The target is the mini-circle protein from Micrococcaceae.

Target sequence: MTSSCATGQLLLDLSLLKFDELTRIVGQLGDELAATSPSFPGANSPYAILNHCLGMMRYWSSNVNRGIQIPRDRAAEFTVTGPVADLLARAANARAAFIADVLAVDPTAAPAQTPDDREVFWSSTITGVLLHVLEELCQHLGQLEITKDLLTAGEANS

Starting minibinder sequence: MSLFKKEKEKYKEYFKEQRELYKEATGMSDEEARALFRKNMRNAFFALLVIGYVEGDDDFKNFDIEDFL

Modelled complex:
Amino acid sequence: MTSSCATGQLLLDLSLLKFDELTRIVGQLGDELAATSPSFPGANSPYAILNHCLGMMRYWSSNVNRGIQIPRDRAAEFTVTGPVADLLARAANARAAFIADVLAVDPTAAPAQTPDDREVFWSSTITGVLLHVLEELCQHLGQLEITKDLLTAGEANS
Amino acid sequence: MSLFKKEKEKYKEYFKEQRELYKEATGMSDEEARALFRKNMRNAFFALLVIGYVEGDDDFKNFDIEDFL
Repeated sequence: MTSSCATGQLLLDLSLLKFDELTRIVGQLGDELAATSPSFPGANSPYAILNHCLGMMRYWSSNVNRGIQIPRDRAAEFTVTGPVADLLARAANARAAFIADVLAVDPTAAPAQTPDDREVFWSSTITGVLLHVLEELCQHLGQLEITKDLLTAGEANS
Repeated sequence: MSLFKKEKEKYKEYFKEQRELYKEATGMSDEEARALFRKNMRNAFFALLVIGYVEGDDDFKNFDIEDFL
């Protein structure tokens, strides 16, 4: 039977693996492409996708799991743009803080706060919350990869 | 229902919706949309497998990507 510490470490390592891929892709795209959304309603730019991940990770690891409030404007996460270098610097800070948050908690315990959406099946334990974080990172990485393919395919074909 | 099974059903609906959105938005064929998403579904499958493993739901071992296309 896998210990709770081993499971928490596994979820941390896997989340960082996916997070690092997100940052690598945005870094490779550069300022112009990272700020570009595909031409359809609701599409997010690569910049917006990664920027959202920073807020999402810290909300779950800090606000929910630890009860330590970090200001967040979720809607604004998708509309902010700027130099990729600034975003990657903020990503490095969020990464380090996420690690510290995960190492500070007992994965088998309940989160310090109940999230607003009350997702009972994954929000009743810190492990469940961390599974949700991994799931969100994986979903956004897939979205980012598709977005990259669409943005760069247009360049290759033009 | 286990978390694995709940998320698996959500992923089936999510990818169906996304393929239709991309077809409507870009004019790509159904075949092109399926190919795009087959290439890019691996992360969702990774997450599902991890969820199944951590939860102890052995059904994750019977995973078939074609069920999602």

Every structure and outcome here is a computed prediction, not an experimental measurement.

## Round 1: Positions 7, 21 and 46

In the binder's first helix, Glu7 lies against the target's like-charged Glu135, and Leu21 against target Phe40. In its second, Phe46 touches target Leu14 and Lys18. How does Glu7Asp + Leu21Asp + Phe46Trp compare with the starting design, our parent sequence?

It ranks far lower. Trp46 additionally reaches target Leu134 and Cys138, but Asp21 leaves Phe40, and Asp7 keeps a negative charge beside Glu135. Trading a hydrophobic contact for a carboxylate may contribute, though the three effects cannot be separated.

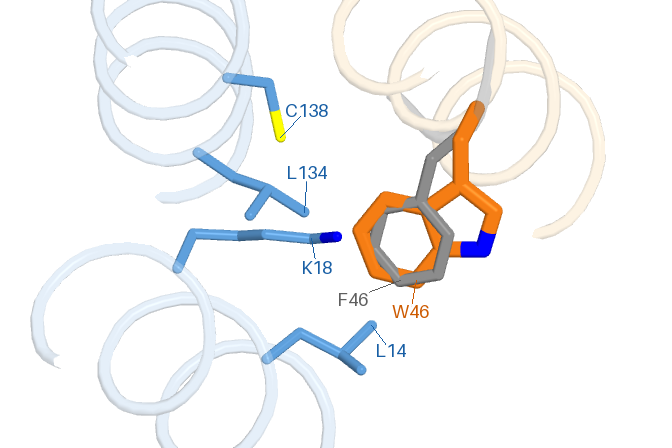
Phe46Trp near target Leu14, Lys18, Leu134 and Cys138, with the old side chain gray, the new one orange and target residues blue. Throughout, dashed lines are the polar contacts of just the one model drawn; only those that persist from model to model count as bonds in the text.

## Round 2: Positions 7, 22 and 53

Binder Tyr22 rests against target Phe40, Ile146 and Leu150, Tyr53 against target Leu10, and Glu7 beside Glu135. What follows from Glu7Asp + Tyr22Leu + Tyr53Gln?

The combination is predicted to be severely damaging. No reliable binding arrangement emerges, so there are no new contacts to read. Removing both aromatic rings plausibly leaves hydrophobic target surface uncovered.

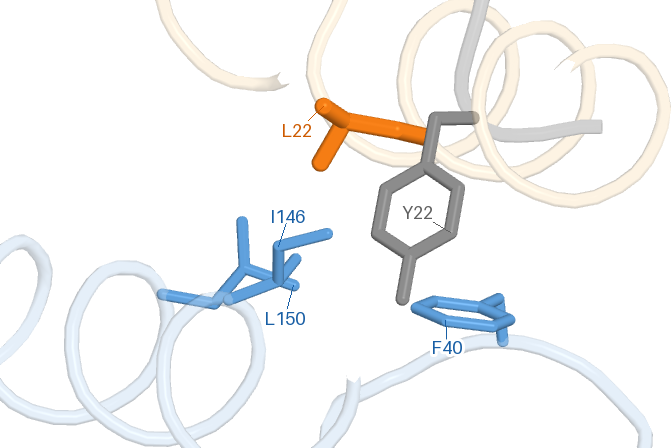
Tyr22Leu beside target Phe40, Ile146 and Leu150.

## Round 3: Positions 42, 46 and 47

Along the binder's second helix, Arg42 has no regular partner, Phe46 meets target Leu14 and Lys18, and Ala47 meets target Cys138. Where does Arg42Leu + Phe46Met + Ala47Leu land?

Far below the parent sequence, with its placement on the target uncertain. Leucine may be too bulky for alanine's space, or methionine a poor replacement for a flat ring.

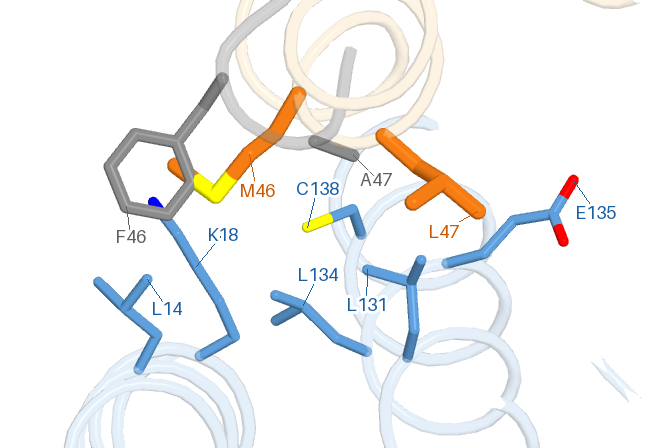
Phe46Met and Ala47Leu among target Leu14, Lys18, Leu134 and Cys138.

## Round 4: Position 44

Binder Ala44, in the same helix, makes no consistent contact with the target. What does Ala44Ile do?

It is predicted to be advantageous and is carried forward. Ile44 reaches target Cys138 and Gln139, probably filling space that a methyl group cannot. Elsewhere, binder Lys10 gains a salt bridge to target Glu135, and binder Ile51 meets target Leu131.

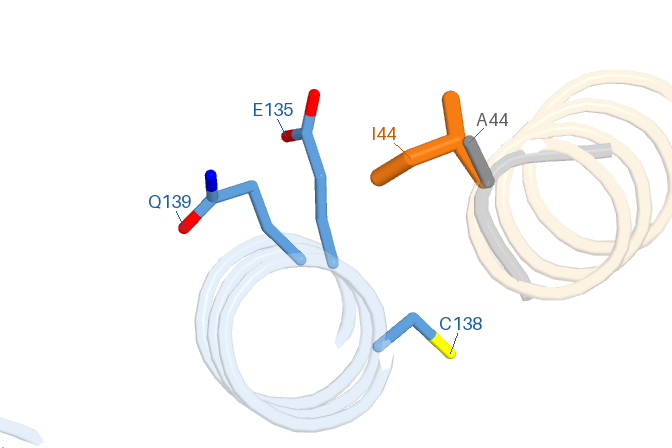
Ala44Ile next to target Glu135, Cys138 and Gln139.

## Round 5: Position 55

Farther along that helix, binder Glu55 also lacks a lasting partner. Does Glu55Leu change the ranking?

Not appreciably: it is predicted to be tolerated, and the parent sequence stays. Leu55 finds target Leu131, a natural hydrophobic match, while binder Glu7 loses its contact with Glu135. An added contact need not bring a net gain.

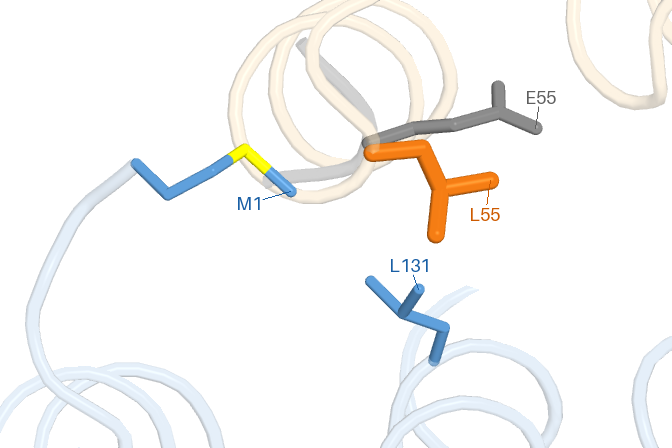
Glu55Leu near target Met1 and Leu131.

## Round 6: Position 3

Leu3, early in the binder's first helix, touches the target's aromatic Phe121 and Trp122. How does Leu3Trp fare?

It scores level with the parent sequence and is not kept. Trp3 retains both partners and adds target Leu131, while binder Tyr53 picks up target Thr2. The site apparently has room for a large ring without rewarding it.

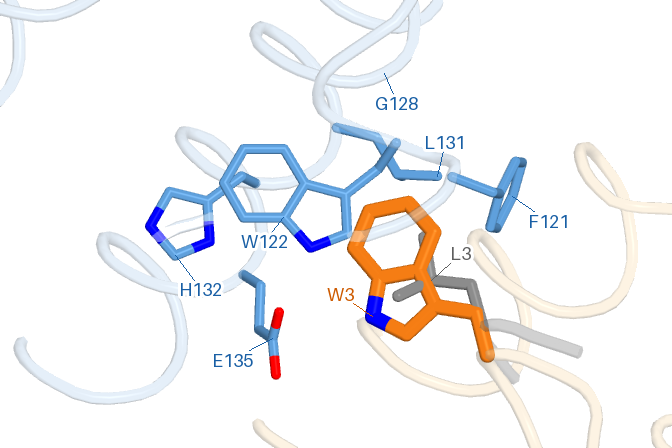
Leu3Trp with target Phe121, Trp122 and Leu131.

## Round 7: Positions 43, 47 and 54

Binder Asn43 hydrogen-bonds to target Lys18 and Glu145 and touches Cys138 and Leu141. Ala47 sits against target Glu135 and Cys138, and Val54 against target Thr7 and Leu131. What should we expect of Asn43Leu + Ala47Lys + Val54Ser?

This variant ranks much lower and cannot be placed with confidence. All three are suspects: leucine cannot make the amide's hydrogen bonds, lysine may crowd a close contact, and serine offers little hydrophobic surface.

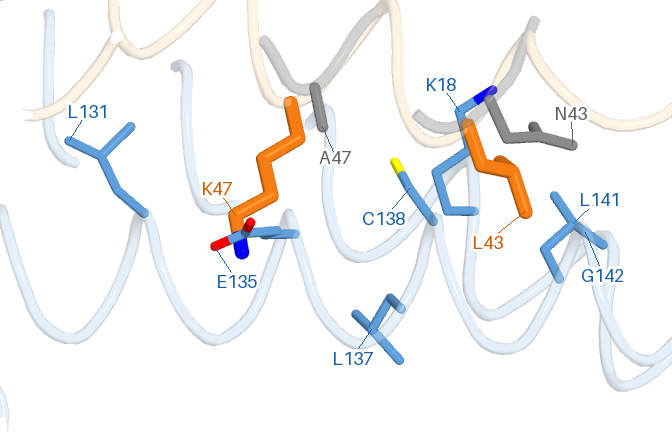
Asn43Leu and Ala47Lys, overlaid on the earlier design's pose, near target Lys18, Glu135, Cys138 and Leu141.

## Round 8: Positions 3, 11 and 55

Binder Tyr11 hydrogen-bonds to target Glu135 and leans on both it and Gln139. Leu3 still touches target Phe121 and Trp122, and Glu55 remains unpartnered. What comes of Leu3Phe + Tyr11Trp + Glu55Leu?

The trio scores above the parent sequence and replaces it. Phe3 keeps leucine's partners, Trp11 preserves tyrosine's contacts and hydrogen bond, and Leu55 meets target Phe121 and Leu131. Since Glu55Leu alone made no difference, the gain presumably involves the new rings, perhaps together with the leucine.

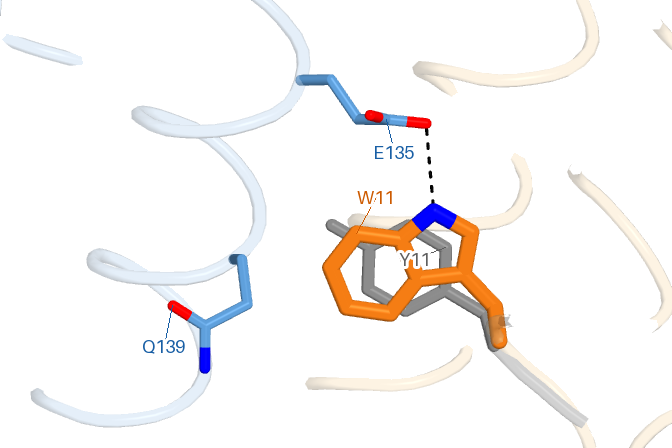
Tyr11Trp beside target Glu135 and Gln139.

## Round 9: Positions 22 and 36

Binder Tyr22 covers target Phe40, Ile146 and Leu150 and now hydrogen-bonds to Gln143. Leu36, from the binder's other helix, also touches Ile146. How does Tyr22Lys + Leu36Phe rank?

Lower: the pair is predicted to be damaging. Phe36 adds target Leu150, but Lys22 only grazes that residue and loses tyrosine's other partners. Binder Tyr14 also loses a hydrogen bond to target Gln139. A flexible, charged side chain probably suits this hydrophobic patch poorly.

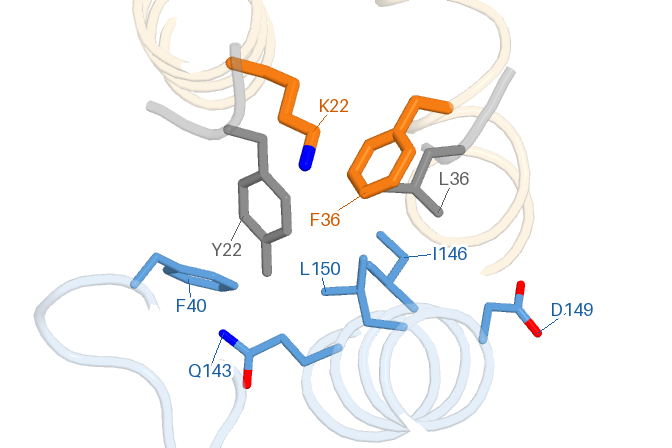
Tyr22Lys and Leu36Phe around target Phe40, Gln143, Ile146 and Leu150.

## Round 10: Positions 9, 38 and 43

Binder Glu9 and Arg38 do not regularly engage the target, whereas Asn43 bonds to target Lys18 and Glu145 and touches Cys138. What is the effect of Glu9Ala + Arg38Lys + Asn43Gln?

The set is predicted to be tolerated, leaving the parent sequence in place. Ala9 and Lys38 stay unengaged. Gln43 keeps Lys18 and Cys138 and gains Leu141, but drops the Glu145 bond. Binder Asn40 gains a hydrogen bond to the backbone of target Gln139, while Ile44 loses Cys138. These exchanges may simply cancel.

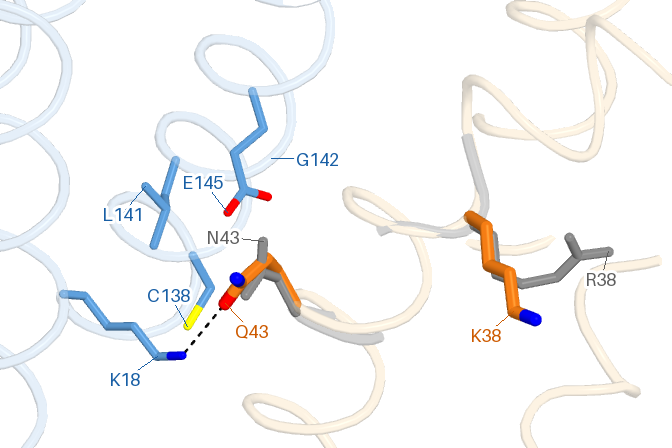
Asn43Gln and Arg38Lys, with target Lys18, Cys138, Leu141 and Glu145.

## Round 11: Positions 21 and 43

In the current parent sequence, Leu21 no longer holds its contact with target Phe40, and Asn43 still bonds to target Lys18 and Glu145. What about Leu21Tyr + Asn43Gln?

This pair ranks higher, and both substitutions are carried forward. Tyr21 lies against Phe40 and hydrogen-bonds to the backbone of target Pro41, while Gln43 behaves as in round 10. That round's flat result points toward tyrosine, with its ring and hydroxyl both engaged, although neither substitution is tested alone.

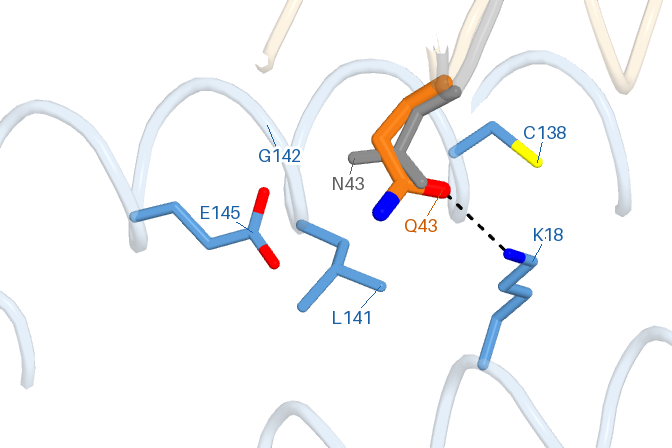
Asn43Gln among target Lys18, Cys138, Leu141 and Glu145.

## Round 12: Positions 43, 44 and 53

Binder Gln43 bonds to target Lys18 and touches Cys138 and Leu141, Ile44 contacts Cys138 and Gln139, and Tyr53 just brushes target Leu10. Which way does Gln43Asn + Ile44Ser + Tyr53Gln go?

It scores well below the parent sequence. Asn43 recovers the Glu145 bond, but Ser44 scarcely reaches isoleucine's partners and Gln53 disengages. The binder's Lys10 salt bridge and Tyr22 hydrogen bond also disappear. Shrinking position 44 is a likely contributor, given round 4.

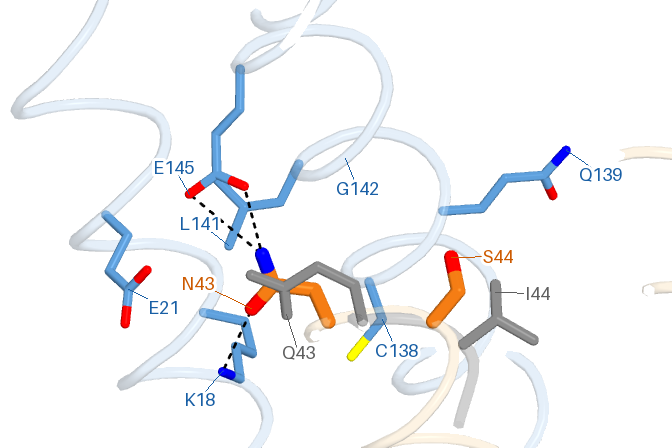
Gln43Asn and Ile44Ser near target Lys18, Cys138, Gln139 and Glu145.

## Round 13: Position 6

Lys6, in the binder's first helix, has no persistent target partner. Does Lys6Arg matter?

It ranks about even with the parent sequence and is set aside. Arg6 makes only glancing contact with target Glu119, probably too little for the opposite charges to count.

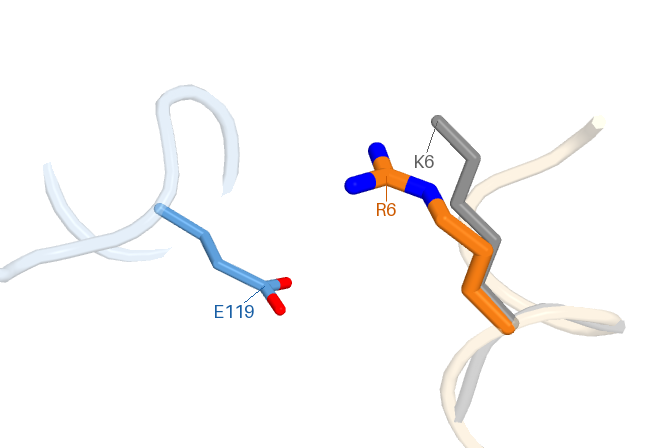
Lys6Arg near target Glu119.

## Round 14: Positions 3, 50 and 55

Binder Phe3 meets target Phe121 and Trp122, Val50 meets target Leu14 and Leu134, and Leu55 meets Phe121 and Leu131. What happens with Phe3Leu + Val50Arg + Leu55Gly?

The substitutions are predicted to be highly damaging, and no dependable complex is modelled. Leucine served at position 3 earlier, so suspicion falls on the others: arginine brings bulk and charge between two target leucines, and glycine removes a side chain and tends to destabilize helices.

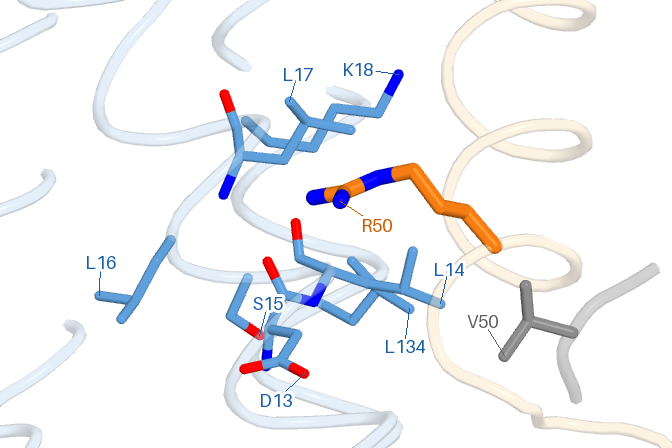
Val50Arg, overlaid on the earlier design's pose, near target Leu14, Lys18 and Leu134.

## Round 15: Positions 3, 40 and 64

Binder Asn40 sits against target Gly142 and Ile146 and hydrogen-bonds to the backbone of Gln139. Phe3 touches target Phe121 and Trp122, while Asp64, in a binder loop, is unpartnered. How does Phe3Arg + Asn40Ala + Asp64Lys compare?

It scores above the parent sequence, and all three are adopted. Arg3 keeps only Phe121, Ala40 keeps Gly142 and Ile146 without the hydrogen bond, and Lys64 remains free. Binder Lys39 now touches target Glu145, and Gln43 bonds to it, though some contacts with Glu135 and Gln139 vanish. Alanine may let the helix settle against the target's glycine, or added positive charge may complement the target's acidic residues; the contacts do not settle which.

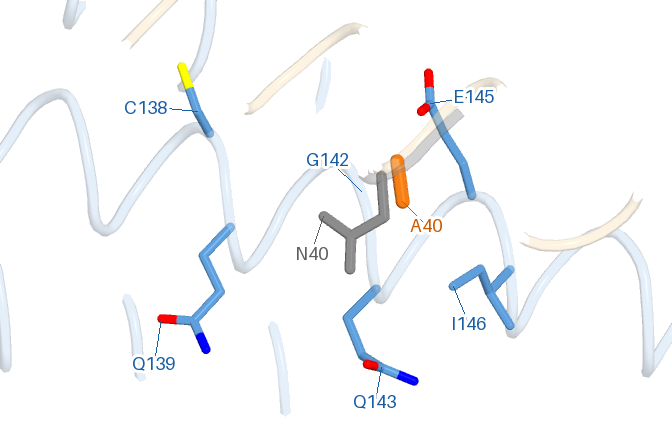
Asn40Ala facing target Gln139, Gly142 and Ile146.

## Round 16: Positions 40, 44 and 47

On one face of the binder's second helix, Ala40 meets target Gly142 and Ile146, Ile44 meets Cys138 and Gln139, and Ala47 meets Cys138. What does Ala40Leu + Ile44Val + Ala47Met bring?

It ranks far lower. Leu40 adds target Gln139 and Met47 adds Glu135, but Val44 loses contact, and the hydrogen bonds from binder Tyr22 to Gln143 and Gln43 to Glu145 disappear. The larger side chains may wedge the helices apart just as position 44 loses reach.

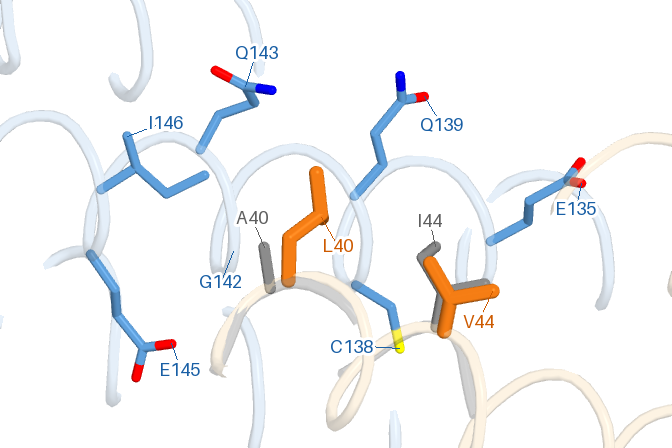
Ala40Leu and Ile44Val beside target Cys138, Gln139, Gly142 and Ile146.

## Round 17: Positions 3 and 54

Binder Arg3 touches target Phe121, and Val54 touches target Thr7 and Leu131. Where does Arg3Ile + Val54Trp fall?

The pair is predicted to be tolerated and is not adopted. Ile3 keeps Phe121, while Trp54 leaves Thr7 and spreads across target Phe121, Trp122, Thr127, Gly128 and Leu131. Losses may offset this: binder Val50 parts from target Leu14, Tyr53 from target Leu10, and Lys10 from Glu135.

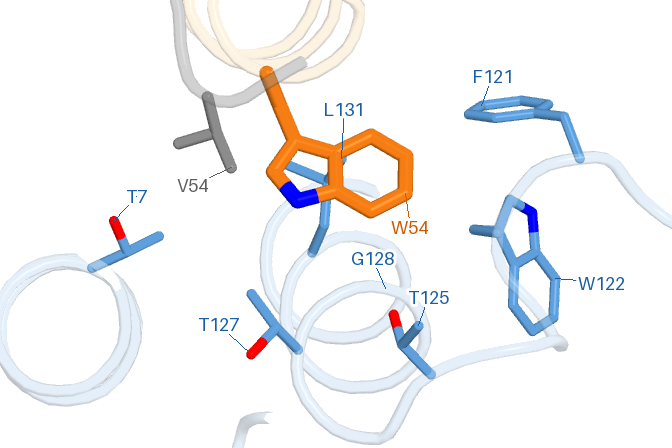
Val54Trp among target Phe121, Trp122, Thr127 and Leu131.

## What the predictions favor

The best design comes from round 15. It ranks far above the start, has a confidently predicted interface, and carries Leu3Arg + Tyr11Trp + Leu21Tyr + Asn40Ala + Asn43Gln + Ala44Ile + Glu55Leu + Asp64Lys.

Final sequence: MSRFKKEKEKWKEYFKEQREYYKEATGMSDEEARALFRKAMRQIFFALLVIGYVLGDDDFKNFKIEDFL

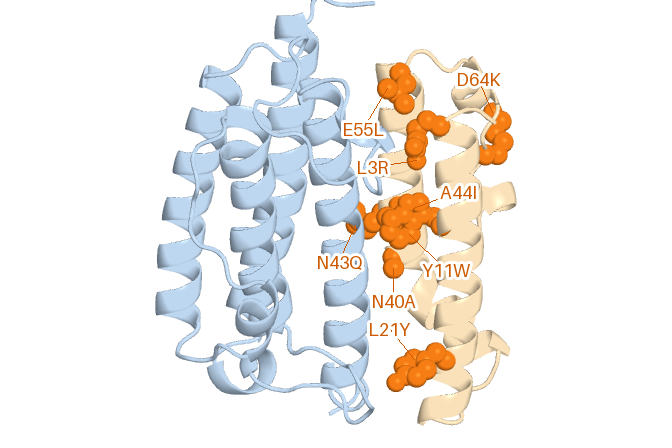
The final complex, target pale blue and binder pale orange, with side chains that differ from the start as orange spheres.

The predictions favor a binder helix lying close along target Cys138, Gly142 and Ile146, with small residues at binder positions 40 and 47 and isoleucine at 44, the only substitution that helps when tested alone. Position 43 suits an amide that can hydrogen-bond to target Lys18 and Glu145, with binder Lys39 nearby pairing with target Asp149.

Hydrophobic contacts flank this core. Binder Tyr21 and Tyr22 cover target Phe40, and Tyr22 joins Leu36 and Phe37 at Ile146. On the other side, binder Phe46, Val50, Tyr53, Val54 and Leu55 cover a leucine-rich target surface. Binder Lys10 and Trp11 supply a positive charge and a hydrogen-bond donor for target Glu135, while position 3 accepts varied side chains against Phe121.

The changes to avoid, all inferred from combined substitutions, are bulk at binder position 47, a large hydrophobe at 40, shorter side chains at 44, charges at 21, 22 or 50, and loss of the rings at 22, 46 or 53.